# Tuning a minibinder for a Bacteroidota outer membrane insertion C-signal protein

The target is a Bacteroidota protein annotated as "outer membrane insertion C-signal", and the sequence here may be just one domain of it. Its binding site spans an N-terminal helix and the neighboring strands, which our 64-residue minibinder meets with two helices.

Target sequence: MKRVFIAAFLLLTMNSLQAQISPRVFGLRLSGNGSVSGAEISMQQELGMRSRMELDAGYRGNENVKRIYTTGMYHWYRNIHGGLYWFAGPGGSIGMYNDYKKGYYFNVALGTQIGVEYNLSELSVPLLLSFDVRGLYDFMGDDPGMGWGYALGIRYTLDW

Starting binder: NPPPGAHHVSPADYRRLGELGVEAYRLIAEYLDADDDDVDAVEAELMRVYDQFMTLRDYIAAAQ

A model of the two together, with the target as the first chain:
């Protein structure tokens, strides 16, 4: 656990935008696709009234595969009803994959995300709960292709 | 000392930043996988590369 926290901190600080982003939302994103699973530290900062940037850093793997990566997503988001919102947008990911047969290799992926979230601040609770699906195309390595995943998120809001 | 904005940033500086970034990602992956006997050595190298990356990033940022 200690090493994972340190790794996530280094990844997030390395990939922060030059404008010194001050995130208003941070938390955890738990992801998977049936064969691999992982956990990410997640941050978000609003860029406008209807758009935001999300930055995630973390780990995903199973017994035989380990992947360390940082993902940036640009979201358009809109209210559905009350505290419930949907969001969608493009983004990309960079990471280091470890396959026991191939060793370490660097990967780049691009794709999109769609999801829903519930903002509990109307109940005076400073939390966001979310569910999302991402489709990212991996460009590097020996087997480029589309990867799919889903995630649950719980994030604390600093400006509630 | 000269002001930070007096520096010149070249395409080679951006290339080096990218190289340091990839090396840092590799060392982070190794750090998470390292055995107890190796972890201190990997951490030391990781922190060295991280510091170089952050220093160069700050240099590039100050020139803009």
């Amino acid at each position: 656990m200690k090493r994972v926290f340190i790794a996530a901190f280094l990844l997030l600080t390395m990939n922060s935008l030059q404008a010194q982003i001050s995130p208003r939302v941070f938390g955890l994103r738990l992801s998977g696709n049936g064969s691999v699973s992982g956990a990410e530290i997640s941050m978000q900062q609003e860029l406008g009234m209807r758009s935001r940037m999300e930055l995630d850093a973390g780990y995903r793997g199973n017994e035989n595969v380990k992947r360390i990566y940082t993902t940036g997503m640009y979201h358009w988001y809109r209210n559905i009803h009350g505290g419930l919102y949907w969001f969608a947008g493009p983004g990309g990911s960079i990471g280091m994959y470890n396959d026991y047969k191939k060793g370490y290799y660097f990967n780049v992926a691009l794709g999109t995300q769609i999801g829903v979230e519930y903002n509990l601040s109307e109940l005076s609770v400073p939390l966001l709960l979310s569910f999302d699906v991402r489709g990212l195309y991996d460009f590097m390595g020996d087997d480029p292709g589309m990867g799919w995943g889903y995630a649950l998120g719980i994030r604390y809001t600093l400006d509630w | 000392n000269p002001p930070p904005g007096a520096h010149h940033v070249s395409p080679a500086d951006y290339r080096r930043l990218g190289e340091l970034g990839v090396e840092a990602y590799r060392l982070i992956a190794e750090y998470l996988d390292a055995d107890d006997d190796d972890v201190d050595a990997v951490e030391a190298e990781l922190m060295r590369v991280y510091d170089q990356f952050m220093t160069l990033r700050d240099y590039i940022a100050a020139a803009q």

Every structure and binding outcome below is computed by a model, and none is measured. Each step alters the binder that is the running best at that point.

## Step 1: V22A

Q: V22, in the binder's first helix, rests against target F106. What happens when it shrinks to alanine?

A: Predicted affinity falls, so valine stays. The model cannot place this variant reliably, but lost nonpolar contact with F106 is a plausible cause.

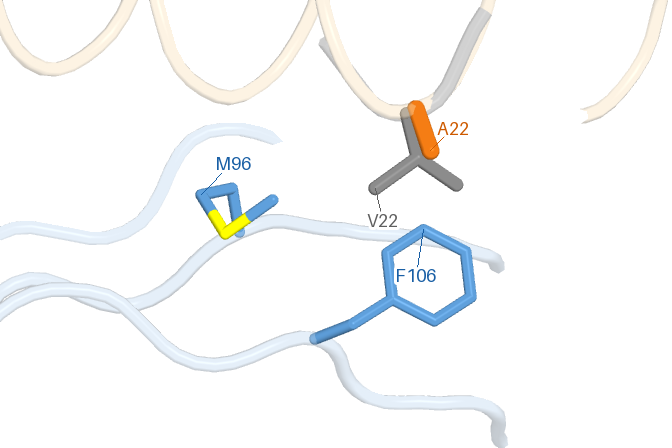
V22A beside target M96 and F106, with the old side chain gray, the new one orange and target residues blue. Only one of the repeated predictions is pictured each time, with dashes for its possible hydrogen bonds; the description keeps to bonds found in a majority of the models.

## Step 2: Y31W

Q: Y31, late in the first helix, touches target R3 and I6, and its backbone hydrogen-bonds to R3. How does tryptophan compare?

A: It is predicted to improve binding and is carried forward. W31 keeps those contacts and adds target A7, so the broader ring may cover the target helix better. Elsewhere, binder A29 gains a backbone hydrogen bond to target Y104, while binder A34, D36 and V39 lose interactions with R3.

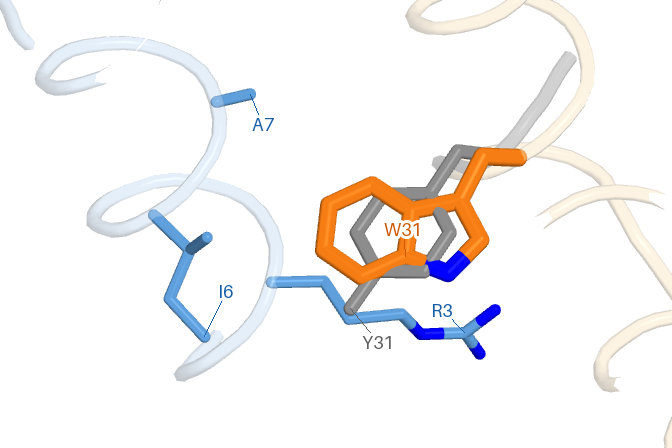
Y31W with target R3, I6 and A7.

## Step 3: A29M

Q: The first helix's small A29 faces target I68, M96 and Y104. What does methionine do here?

A: The variant scores above the running best and replaces it. M29 additionally reaches target K66, R67 and Y97, probably filling spare room over the strands. Its backbone hydrogen bond to Y104 disappears, as does binder D33's bond to target N98.

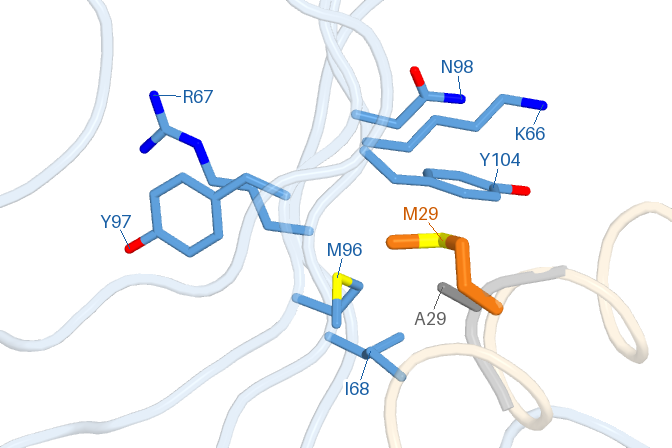
A29M among target K66, R67, I68, M96, Y97, N98 and Y104.

## Step 4: G21Y and V22I

Q: In the first helix, G21 only grazes target M14, and V22 contacts target F106. What if they become tyrosine and isoleucine, respectively?

A: The pair is predicted to stabilize the complex, and both are kept. Y21 meets target M14, I94 and F106 and hydrogen-bonds to N15, while I22 stays against F106. Bridging the target's helix and strands may help, but neither change is tested alone.

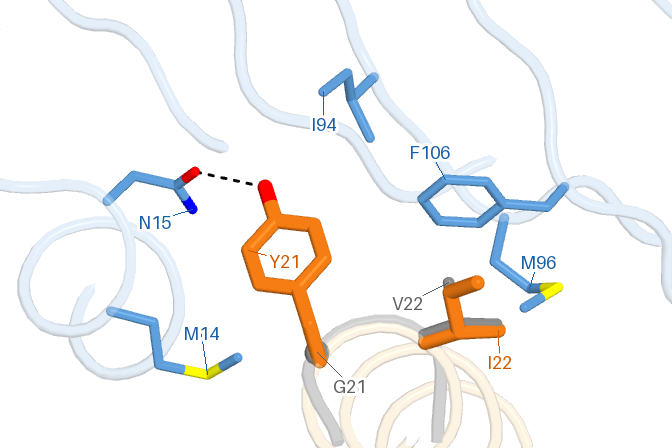
G21Y and V22I near target M14, N15, I94, M96 and F106.

## Step 5: M29W

Q: Binder M29 now lies against target K66, I68, M96, N98 and Y104. How does tryptophan fare there?

A: It is predicted to bind far worse, and M29 remains. No trustworthy pose emerges, so we can only suspect that the rigid double ring is too bulky.

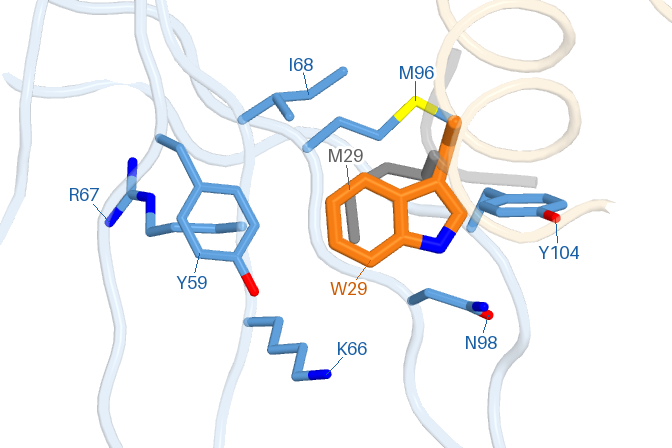
M29W with target Y59, K66, R67, I68, M96, N98 and Y104.

## Step 6: E30Q

Q: E30, on the first helix, touches target Y104. What follows when glutamine removes its charge?

A: Predicted affinity is about unchanged, and E30 stays. Q30 also touches Y104, suggesting that this contact does not depend on charge.

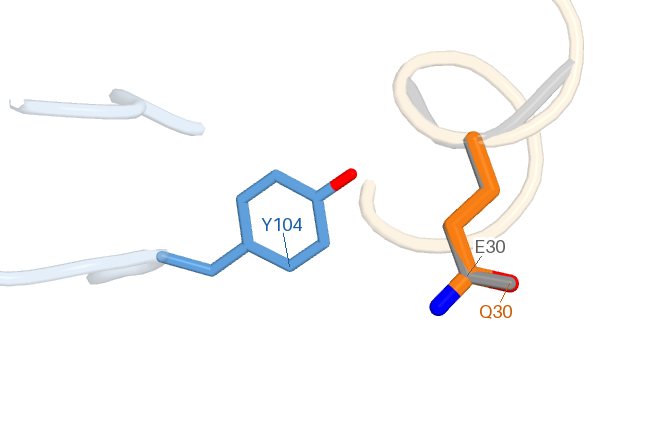
E30Q next to target Y104.

## Step 7: E30H and F53E

Q: Binder E30 sits by target Y104, while F53, in the second helix, leans on target M14. What about histidine at 30 together with glutamate at 53?

A: This variant scores far below the running best and is dropped. Both residues keep their partners, so the contacts alone don't explain it. A charge beside nonpolar M14 could be costly, though this step cannot separate the changes.

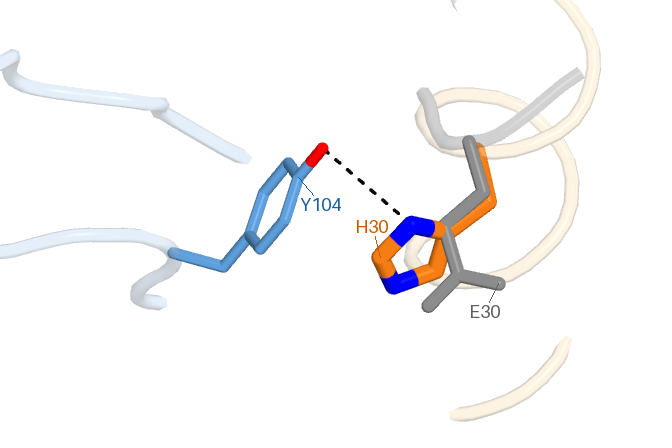
E30H beside target Y104.

## Step 8: R26L

Q: R26, in the first helix, lies along target Y104. What is the effect of leucine?

A: Predicted affinity falls steeply, so arginine is retained. The modelled pose is uncertain, but leucine may lack the reach or polar tip that suits this spot.

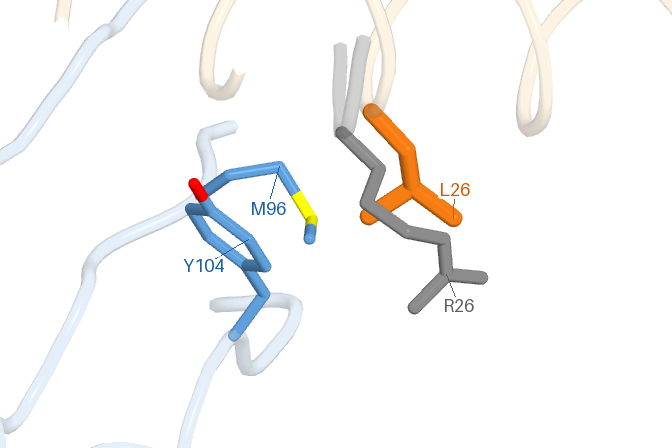
R26L near target M96 and Y104.

## Step 9: R57S

Q: From the second helix, R57 hydrogen-bonds to the backbone of target T13, M14 and S16. What happens with a short serine?

A: The variant scores about level with the running best, which keeps R57. S57 loses those bonds and merely brushes target L17. Perhaps they add little overall, since water can also satisfy exposed backbone groups.

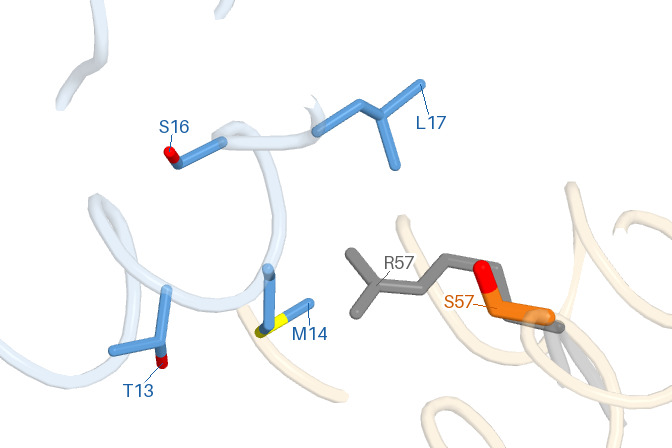
R57S with target T13, M14, S16 and L17.

## Step 10: F53I

Q: Binder F53 sets its ring against target M14. How does isoleucine, also nonpolar, compare?

A: It is predicted to impair binding severely and is discarded. I53 hardly reaches M14. Binder Y21 loses target N15 and F106 and bonds to M14's backbone instead, while binder M47 gains target L10. The phenyl ring may both cover M14 and help keep Y21 seated.

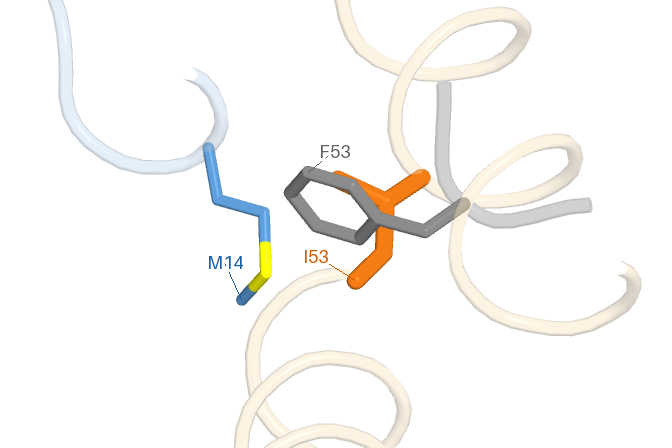
F53I beside target M14.

## Step 11: Y50R

Q: Y50, in the second helix, contacts target L10 and M14 and hydrogen-bonds to T13. What does arginine do in its place?

A: The change is predicted to destabilize the complex, so Y50 stays. R50 keeps the same interactions and binder M47 picks up L10, leaving no obvious explanation in the contacts. A charged group may simply suit this greasy patch less well.

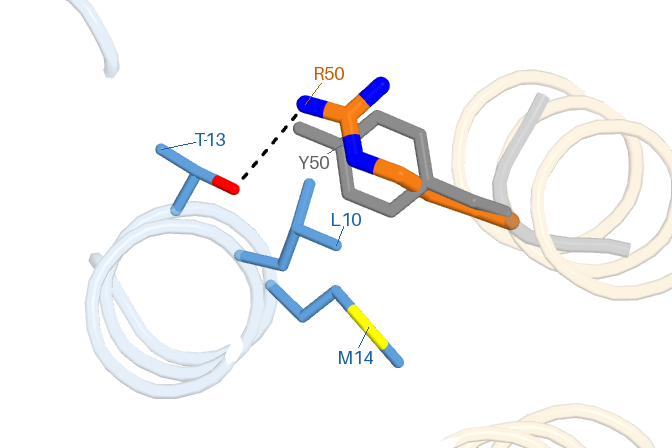
Y50R with target L10, T13 and M14.

## Step 12: E30F

Q: Binder E30 neighbors the ring of target Y104. What if it becomes phenylalanine?

A: Predicted binding holds roughly steady, and the change is not adopted. F30 still touches only Y104, hinting at a peripheral position where a ring adds little.

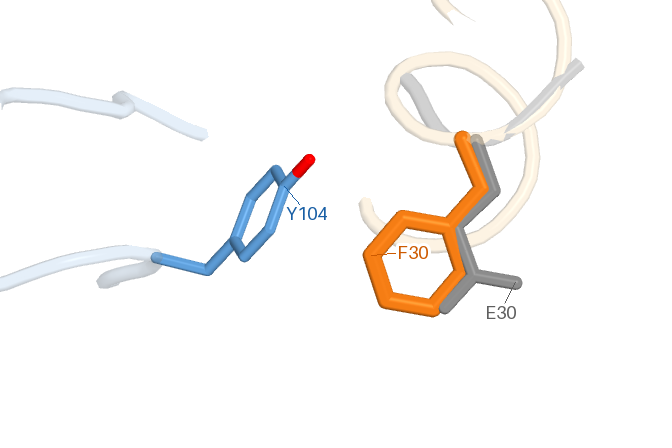
E30F alongside target Y104.

## Step 13: I28M

Q: I28, in the first helix, meets target L11 and I68. How does unbranched methionine fare?

A: Predicted affinity rises, making this the running best. M28 keeps both partners and adds target A7 and L10, while binder M29 regains target R67. The longer, flexible chain probably follows the target helix more closely.

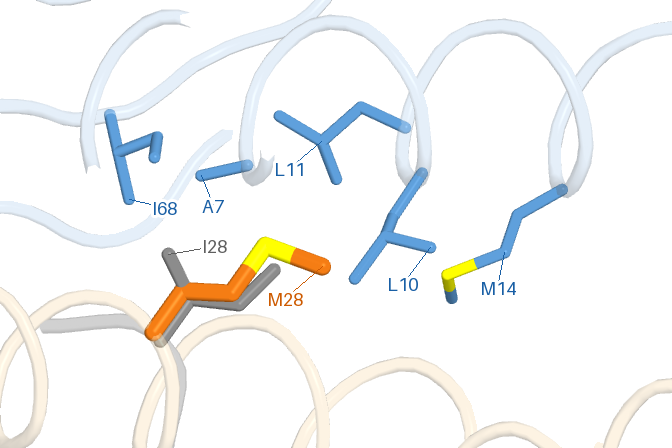
I28M among target A7, L10, L11, M14 and I68.

## Step 14: R57H

Q: Binder R57 still bonds to the target backbone at T13, M14 and S16. What about histidine?

A: The variant is predicted to bind much worse and is set aside, with no dependable pose. Because serine is tolerated, lost hydrogen bonds are unlikely to be the whole story. The ring may fit poorly at the end of the target helix.

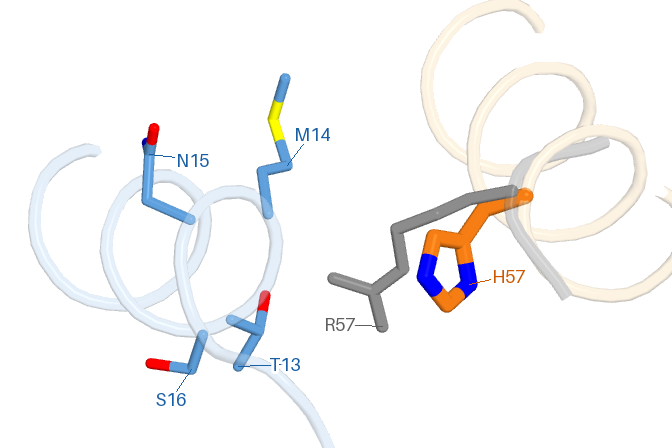
R57H laid onto the earlier design's pose, near target T13, M14, N15 and S16.

## Step 15: M29L

Q: Binder M29 spans target K66, R67, I68, M96, N98 and Y104. How does leucine compare?

A: The two score about the same, and methionine remains. L29 adds target Y59 and Y97 to those partners without a clear predicted gain. Either medium-sized nonpolar chain seems to fill the space.

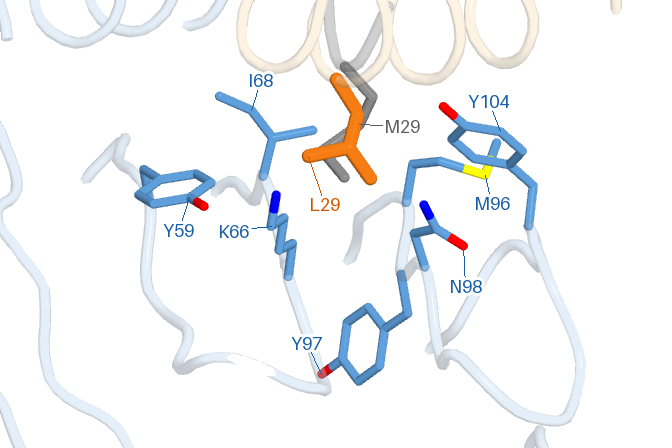
M29L with target Y59, K66, I68, M96, Y97, N98 and Y104.

## Step 16: Y25F

Q: Y25, in the first helix, sits among target L11, I68, Y69, G95, M96 and F106 and hydrogen-bonds to N15 and T70. What happens when phenylalanine removes its hydroxyl?

A: The change is predicted to destabilize the complex greatly, so tyrosine stays. F25 keeps the ring contacts and adds target I94, but the hydrogen bonds vanish. Binder Y21 also loses target F106, and binder R57 its bond to target M14. The hydroxyl likely satisfies polar groups within an otherwise nonpolar pocket.

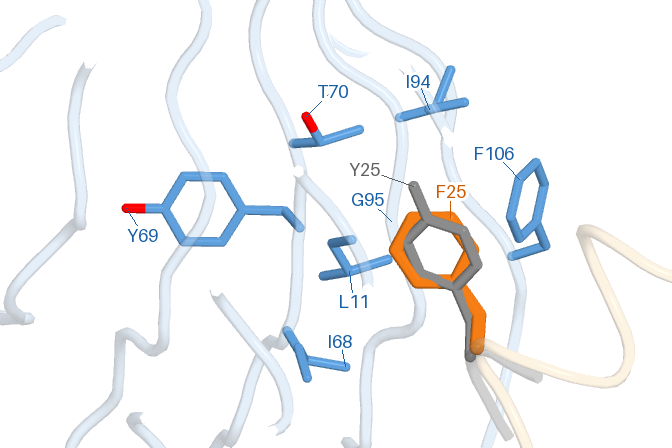
Y25F amid target L11, I68, Y69, T70, I94, G95 and F106.

## The design with G21Y, V22I, I28M, A29M and Y31W

The overall best comes from step 13. It is predicted to bind far better than the start, and its interface is modelled with confidence.

Final binder: NPPPGAHHVSPADYRRLGELYIEAYRLMMEWLDADDDDVDAVEAELMRVYDQFMTLRDYIAAAQ

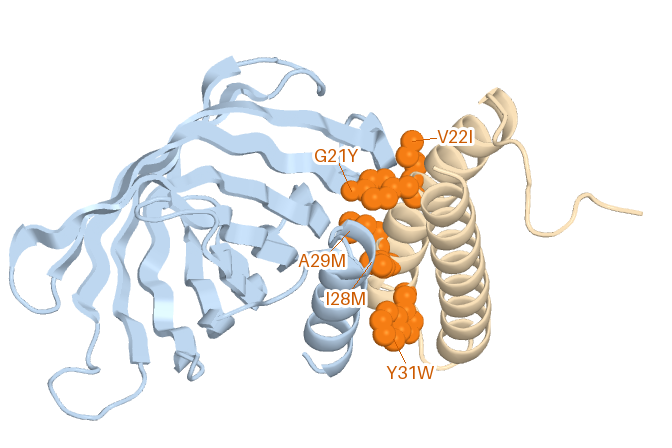
The final complex, with the target pale blue, the binder pale orange and side chains that differ from the start as orange spheres.

## What this target wants

The predictions favor a first helix that fills the space between the target's helix and strands. Binder Y25 needs its hydroxyl, which reaches target N15 and T70. Around it, the model prefers methionine at 28, methionine or leucine at 29, tryptophan at 31, and Y21 with I22 as a pair. Arginine is favored over leucine at 26.

On the binder's second helix, the predictions favor aromatic Y50 and F53 against target M14. Binder position 30 accepts glutamate, glutamine or phenylalanine, and 57 accepts arginine or serine.

The modelled choices to avoid are alanine at 22, phenylalanine at 25, leucine at 26, tryptophan at 29, arginine at 50, isoleucine at 53 and histidine at 57. Glutamate at 53 is also suspect, though it is tried only alongside E30H.